Designing a minibinder for orotate phosphoribosyltransferase

The target is orotate phosphoribosyltransferase from the TACK group.

Target sequence: MESISLDLHSIGAVKLGNFVLSSGMRSPVYLDLRIVPSHPEVFRKIVSLSVQALKNLDFDIVCGIATGGLPLSSVIAYLMEKPLIYFRRSEKEHGTMKRIEGEVKKGANVIVVDDVATTGGSILEAVKALREQGAVVRKAFVVVDRGQGARKNLMAEDVELISITTLKKVLLELREAGAISGVEEVIKELE

Starting binder sequence: MRVEDLLRMTSKEILRALEKMTPAERKSLGKRAVEQGASSKHFRVFLLPLDNGDTEVIFFLFN

This is the structural model for those sequences.
Amino acid sequence: MESISLDLHSIGAVKLGNFVLSSGMRSPVYLDLRIVPSHPEVFRKIVSLSVQALKNLDFDIVCGIATGGLPLSSVIAYLMEKPLIYFRRSEKEHGTMKRIEGEVKKGANVIVVDDVATTGGSILEAVKALREQGAVVRKAFVVVDRGQGARKNLMAEDVELISITTLKKVLLELREAGAISGVEEVIKELE
Amino acid sequence: MRVEDLLRMTSKEILRALEKMTPAERKSLGKRAVEQGASSKHFRVFLLPLDNGDTEVIFFLFN
Repeated sequence: MESISLDLHSIGAVKLGNFVLSSGMRSPVYLDLRIVPSHPEVFRKIVSLSVQALKNLDFDIVCGIATGGLPLSSVIAYLMEKPLIYFRRSEKEHGTMKRIEGEVKKGANVIVVDDVATTGGSILEAVKALREQGAVVRKAFVVVDRGQGARKNLMAEDVELISITTLKKVLLELREAGAISGVEEVIKELE
Repeated sequence: MRVEDLLRMTSKEILRALEKMTPAERKSLGKRAVEQGASSKHFRVFLLPLDNGDTEVIFFLFN
């Protein structure tokens, strides 16, 4: 399988440094794939790998996770000729809402698609909402599994997480290529 | 703390200052820094839009 690690690093989707969040939490790695659709060559490569990973799987509907998962899931659904729906969190004004936008037939087999998985929280919310509408959800797909428990958390709810790569693999490949250094401790902490 | 204070600080000084702040104070400072276009050889601030309409603030500190 063709690697995307250098591509992600070169466009700035993966950065090493000393990052401090508003919470006060510190991280040596920044991972944000929202810029990927702005880089057509990288985006086409990721879409191609995604379709490759999904082409032999049995599902009826693609459900994208707003907002980061929508560009990818939209193009995947288009290329695979599958209906697209999406999951979003309620706005205050919507109040009551179903967080699923689009039509979900009872018994439909839905695959959930996002760009990055961390703990799997957003995916699990979508799975719950879809199952409440009578859908069958067995699989989720992301470009990068960050290795912070998503796979285990999803499996506990009978959802298999499929990914193009993991953050651990990305860091290992970037180190091997000489693009980064000093990541041994971070790599040990990742799944 | 004011944004212009950040411009005179090293990354270590900024980190120590951020550690003493509440989450709300860090968010306010970071938003003001981006609004003013403030950065230096020691720091940059990113805003990360959240799906619920909120914005996360991330301080990138350079050695």

Every structure and binding outcome here is a computed prediction, and none has been measured in an experiment.

1. What happens when V57S shrinks a side chain on the binder's second strand? Prediction: the edit impairs binding. V57 makes a backbone-to-backbone hydrogen bond with target S22, whereas the mutant has no reliable docked structure. Serine has the same backbone groups, so the cause is probably indirect. Valine branches at its beta carbon, which favors an extended strand, and serine may hold that shape less well. The starting binder stays the best design so far.

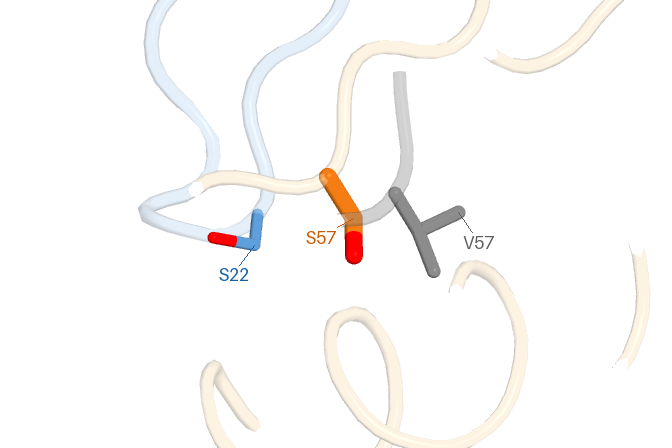
V57S near target S22, with the old side chain in gray, the new one in orange and the target's residues in blue. Throughout, dashed lines are the polar contacts of just the one model drawn; some don't hold up in repeat predictions, and the text doesn't count them.

2. How does the binder respond to R26Y, in its third helix? Prediction: binding is impaired, and the edit is dropped. Binder R26 hydrogen-bonds to the backbone of target S22 and S23 and rests against S22 and G24. With tyrosine, the binder cannot be placed with confidence. Arginine offers several hydrogen-bond donors on a long, flexible arm, and a rigid ring with one hydroxyl probably cannot engage this target loop in the same way.

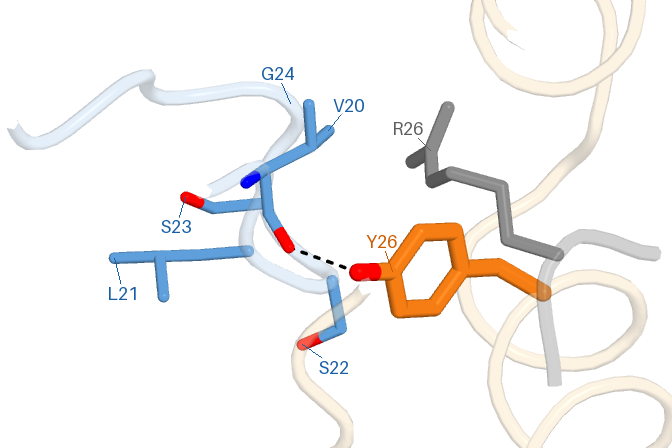
R26Y beside the target stretch from V20 to G24.

3. What about R26Q+F59W, which changes both that helix and the second strand? Prediction: the pair impairs binding and is not kept. The arginine's bonds to target S22 and S23 are again at stake, along with the backbone pairing of binder F59 with target V20, and no dependable complex emerges. Glutamine can donate hydrogen bonds but is shorter and uncharged, while tryptophan may crowd its neighbors. Either edit could be responsible.

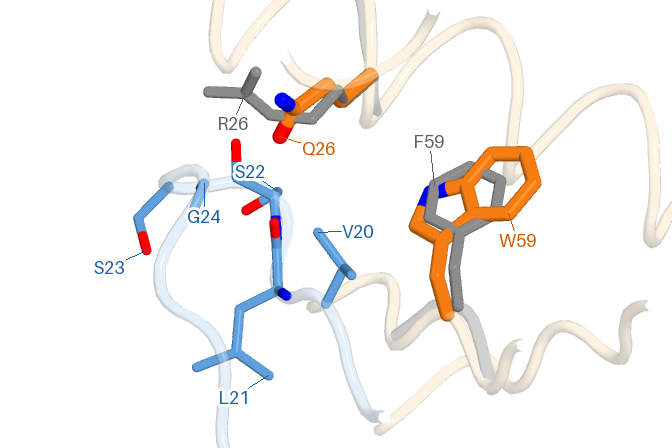
R26Q+F59W laid onto the earlier design's pose, with target V20 through G24.

4. What follows from P23E+L48Q, in the binder's third helix and first strand? Prediction: this mutant improves binding and becomes the best design so far. Binder P23 touches target S23, and E23 reaches both S22 and S23. Binder L48 lies against target R34, whereas Q48 hydrogen-bonds to the backbone of target L31. Binder L61 also gains contact with target V20. Broader coverage of the serine loop and an amide suited to a backbone partner could each help, but their shares cannot be separated.

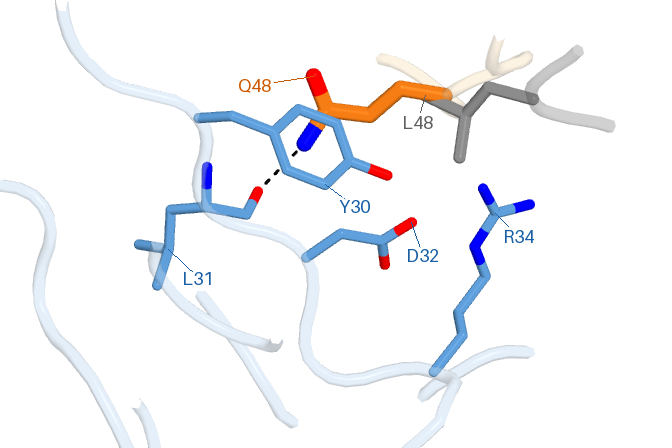
L48Q among target Y30, L31, D32 and R34.

5. With those two edits in place, what does G53N do on the binder's second strand? Prediction: binding is essentially unchanged, so glycine stays. G53 only grazes target R89, and N53 brushes R89 and S90 without a firm interaction. This position seems to have room for a neutral polar side chain but little to offer it. The contact between binder L61 and target V20 disappears at no evident net cost.

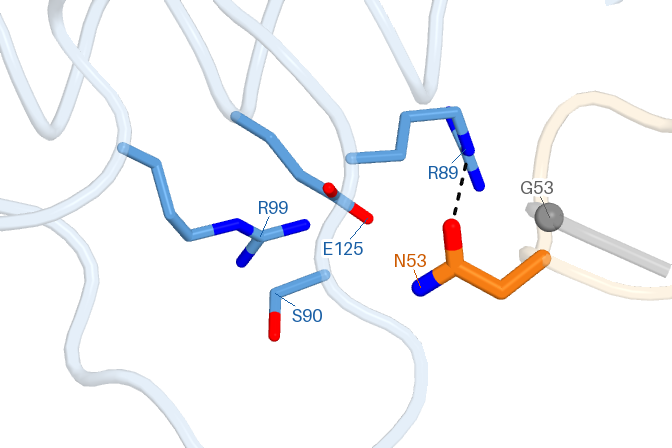
G53N with target R89, S90, R99 and E125.

6. How does F59E, farther along the same strand, affect the complex? Prediction: it impairs binding and is set aside. Binder F59 pairs with target V20 through its backbone, and the glutamate mutant has no trustworthy bound arrangement. That bond needs no aromatic ring, so the contact alone does not explain the loss. Phenylalanine may support the strand or the binder's own packing in a way that a charged side chain cannot.

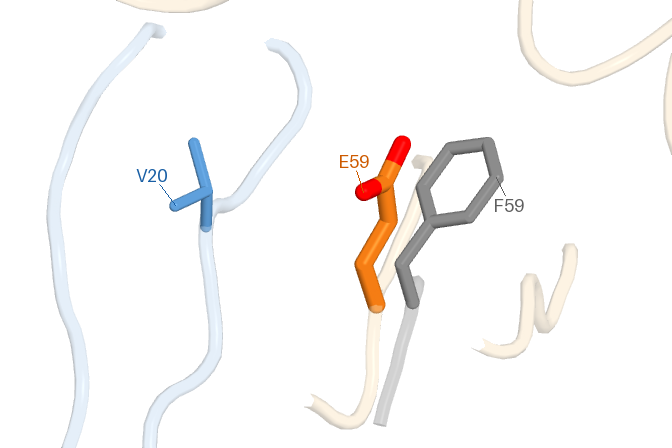
F59E next to target V20.

7. What comes of L50W+L61N, one edit on each binder strand? Prediction: binding is severely impaired, and neither edit is carried forward. Binder L50 has no consistent target contact, while L61 pairs with the backbone of target N18 and leans on V20. The mutant does not dock convincingly. Asparagine gives up a hydrophobic surface and is less suited to strands, and tryptophan may be too bulky for its site, but neither is tested alone.

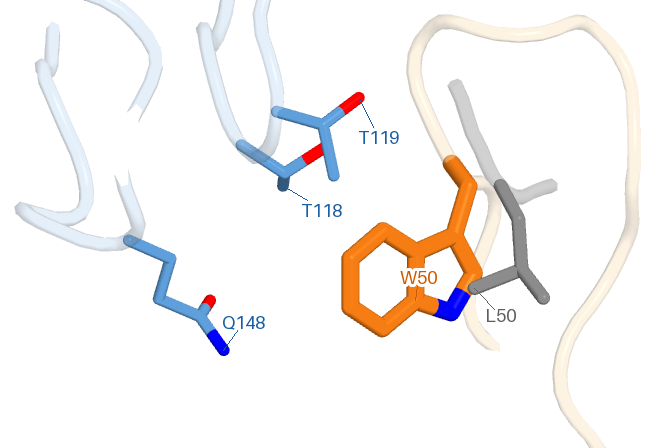
L50W near target T118, T119 and Q148.

8. Where does V57T+F60E, with both edits on the binder's second strand, leave us? Prediction: with improved binding, making this the best design so far. T57 keeps the backbone bond to target S22, and E60 lies against target F19 as F60 does. Binder F46 gains contact with F19, and binder R44 comes close to the like-charged target K15. Threonine shares valine's beta branch, which may be why it is accommodated where serine is not. Glutamate may suit the positive surroundings, although it forms no salt bridge here. The gain belongs to the pair.

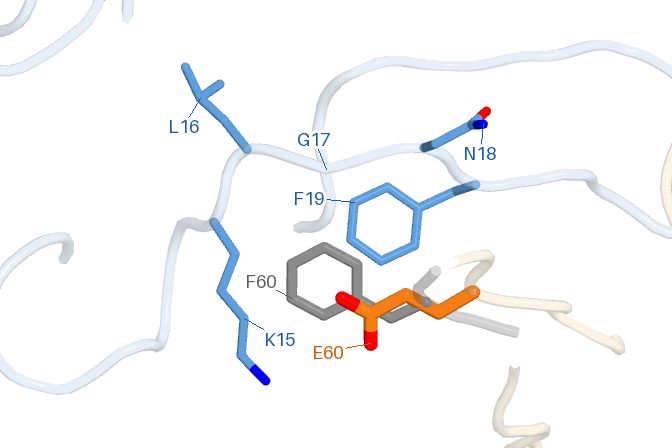
F60E alongside the target stretch from K15 to F19.

9. What is the effect of K27L+P49M, in the binder's third helix and first strand? Prediction: a large impairment of binding, so both are discarded. Binder K27 rests on target S22 and P49 on target R34, but the mutant yields no credible complex. Leucine puts a purely hydrophobic group beside a polar loop, and methionine removes proline's restraint on the backbone. Either change might unsettle the fit.

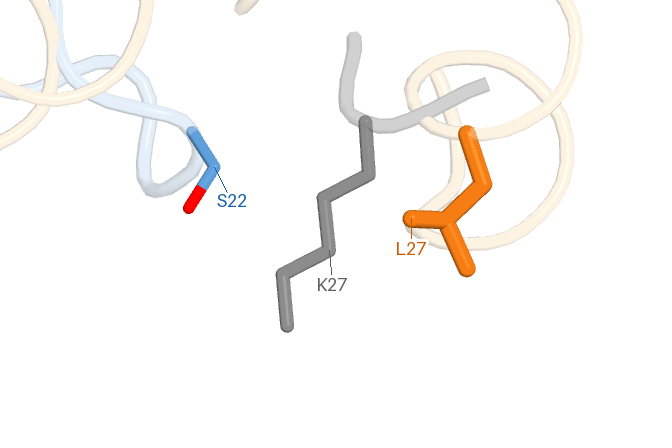
K27L near target S22, with the mutant laid onto the earlier design's pose.

10. What changes when F46H swaps one ring for another on the binder's first strand? Prediction: binding improves, and this mutant takes over as the best design so far. F46 sits against target F19 and Y30. H46 gives up the F19 contact but stays against Y30 and adds a hydrogen bond to it. Binder E60 also now forms a salt bridge with target K15. The single edit earns the credit, plausibly because histidine suits both the ring and the hydroxyl of tyrosine, with the new charge pair contributing.

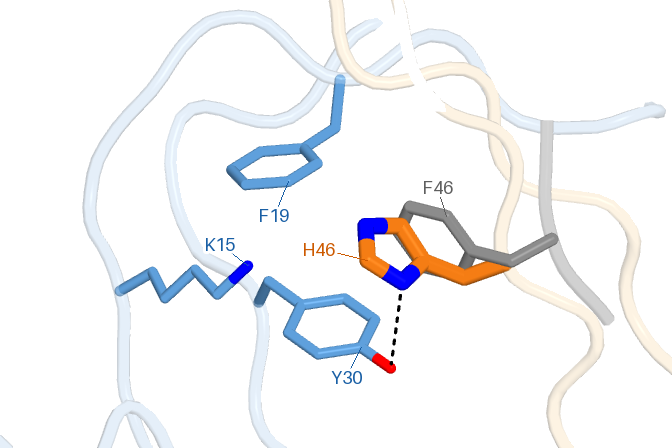
F46H with target K15, F19 and Y30.

11. How does L18E play out in the binder's second helix? Prediction: the edit impairs binding, so leucine is retained. Binder L18 nestles against target V20, while E18 hardly reaches it. Valine offers a carboxylate neither a hydrogen bond nor an opposite charge, so the likely cost is the loss of a hydrophobic contact.

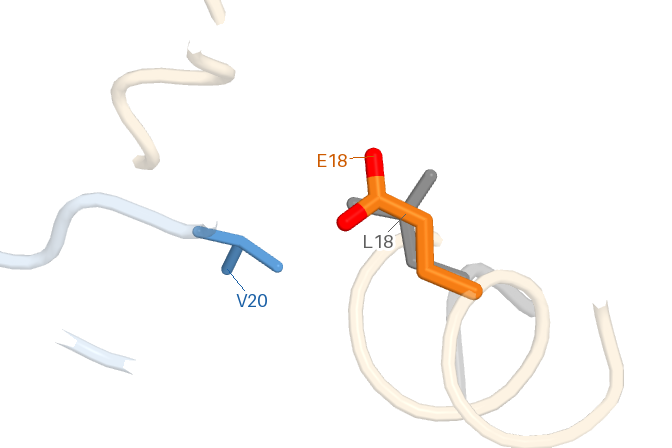
L18E beside target V20.

12. And L18I, at the same binder position? Prediction: binding stays about level, and the edit is not adopted. Isoleucine contacts target V20 just as leucine does. Set beside the glutamate result, this suggests that a nonpolar side chain of this size matters more than exactly where it branches.

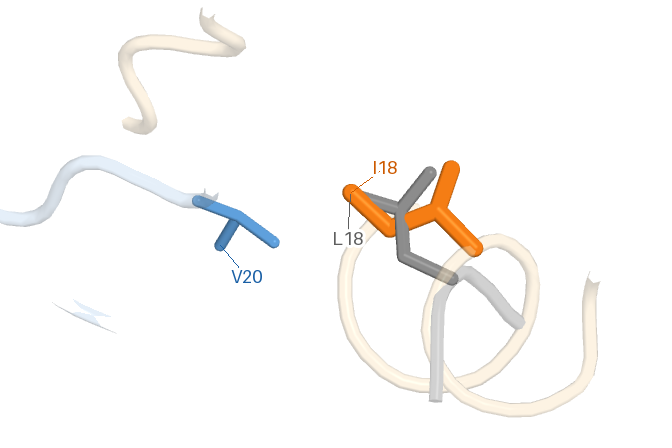
L18I beside target V20.

13. What does E35A+S40T do in the binder's third helix and the loop after it? Prediction: it makes no appreciable difference to binding, and the best design so far stands. Neither position has a lasting contact with the target before or after. Removing a charge and adding a methyl group here apparently leave the interface undisturbed.

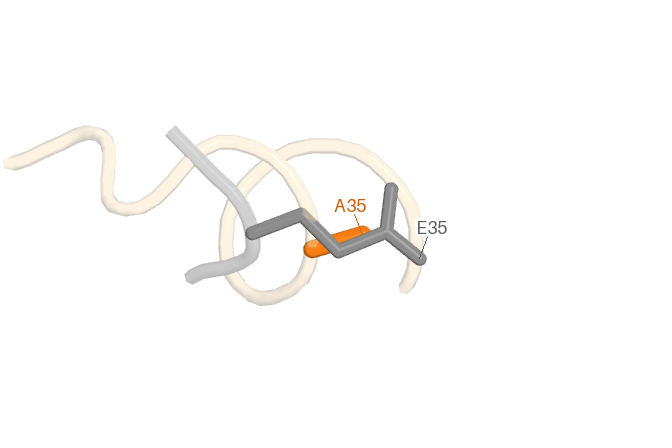
E35A, with no target residue close enough to be drawn.

14. What should we expect of D51L+E60Y, in the loop between the binder's strands and on the second strand? Prediction: this combination greatly impairs binding and is rejected. Binder D51 hydrogen-bonds to the backbone of target T118, T119 and G120 and to both threonine side chains, while its own backbone bonds to target S122. Binder E60 pairs with target K15 and touches F19. The mutant's placement is too uncertain to show new contacts. Leucine cannot replace aspartate's side-chain bonds and tyrosine cannot make the salt bridge, so both losses may contribute.

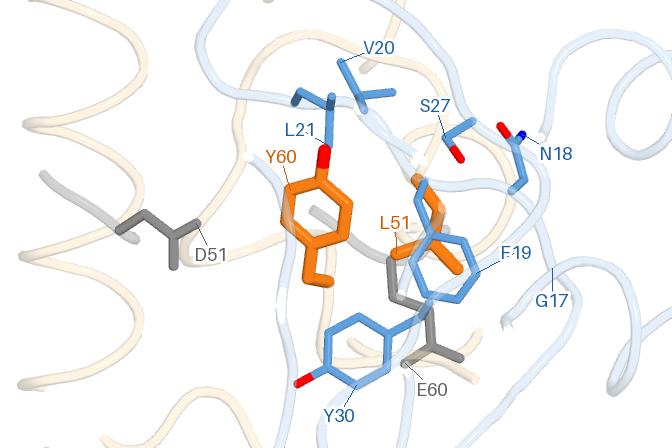
D51L+E60Y laid onto the earlier design's pose, with target G17 through L21, S27 and Y30.

15. How does R44Y+G53D, which alters charge on both binder strands, fare? Prediction: binding is impaired, and the pair is left behind. Binder R44 sits near target K15, a like charge, and Y44 has no regular target contact. Binder G53 skims target R89, whereas D53 lands near the negative target E125. One possible repulsion is thus exchanged for another. Since neutral asparagine is tolerated at 53, the new charge is a reasonable suspect, though losing the arginine may also matter.

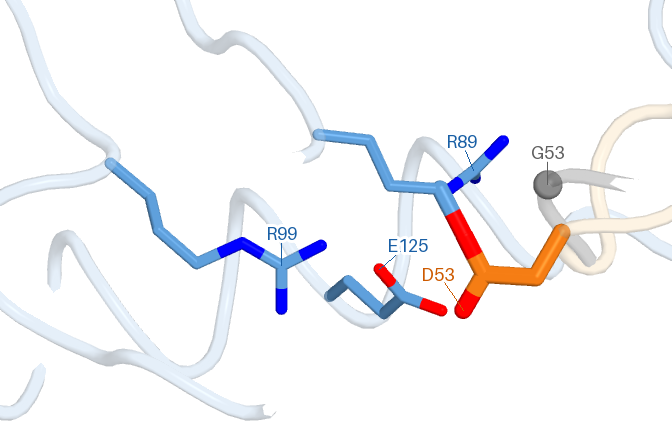
G53D among target R89, R99 and E125.

16. What results from L18V+E60N, which shortens side chains in the binder's second helix and second strand? Prediction: the mutant impairs binding and is not kept. Binder V18 only just meets target V20, suggesting that it lacks the reach of leucine or isoleucine. Binder N60 still touches target F19 but loses the salt bridge to K15. The hydrogen bond from binder H46 to target Y30 also goes, and binder R44 is no longer close to K15. With several contacts changing, neither edit can be singled out.

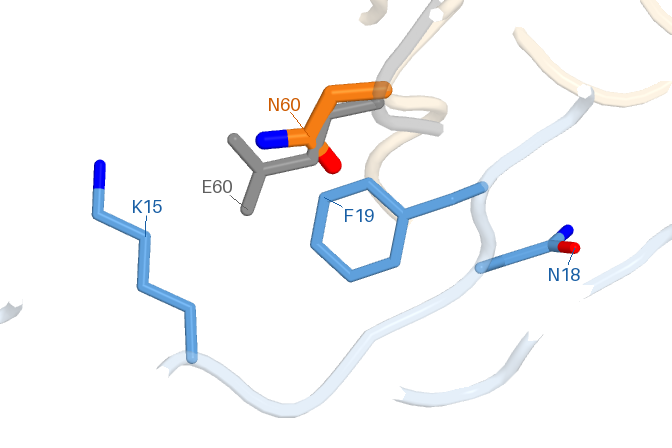
E60N with target K15, N18 and F19.

The best design overall is mutant 10, which carries P23E+F46H+L48Q+V57T+F60E. Its interface is modelled with confidence, and it is predicted to bind far better than the starting binder.

Final binder sequence: MRVEDLLRMTSKEILRALEKMTEAERKSLGKRAVEQGASSKHFRVHLQPLDNGDTETIFELFN

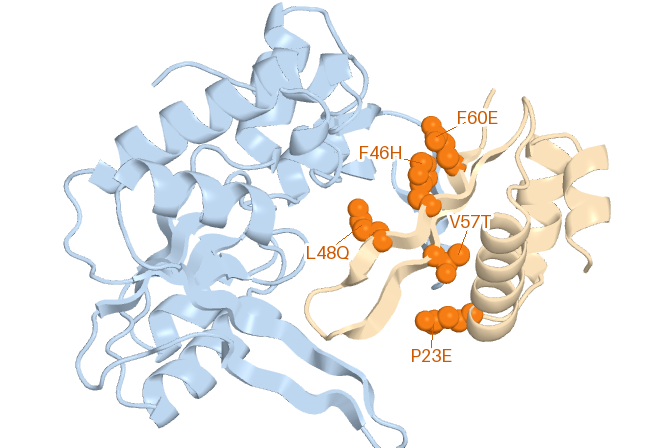
The whole final complex, with the target in pale blue, the binder in pale orange and the side chains that differ from the start as orange spheres.

What, then, does this target want from a binder? The predictions favor a strand that pairs with target S22, V20 and N18 through the backbones of binder positions 57, 59 and 61. They favor beta-branched threonine or valine at 57 and keeping F59 and L61, with I58 lying against target F19, L21 and Y30. Target V20 is best met by leucine or isoleucine at binder 18.

Around that strand, the predictions favor polar side chains with specific partners. Binder R26 and E56 hydrogen-bond to the target's serine loop, flanked by E23 and K27. Binder H46 bonds to target Y30, Q48 to the backbone of target L31, and E60 pairs with target K15. Binder P49 rests on target R34, and D51 anchors the T118 to S122 segment. Several of these preferences rest on paired edits or modelled contacts alone.

The changes to avoid, by these predictions, are serine at binder 57, tyrosine at 26 and glutamate at 18 or 59. More tentatively, they also argue against stripping the acidic groups from 51 and 60, shortening 18, or placing a negative charge at 53 near target E125.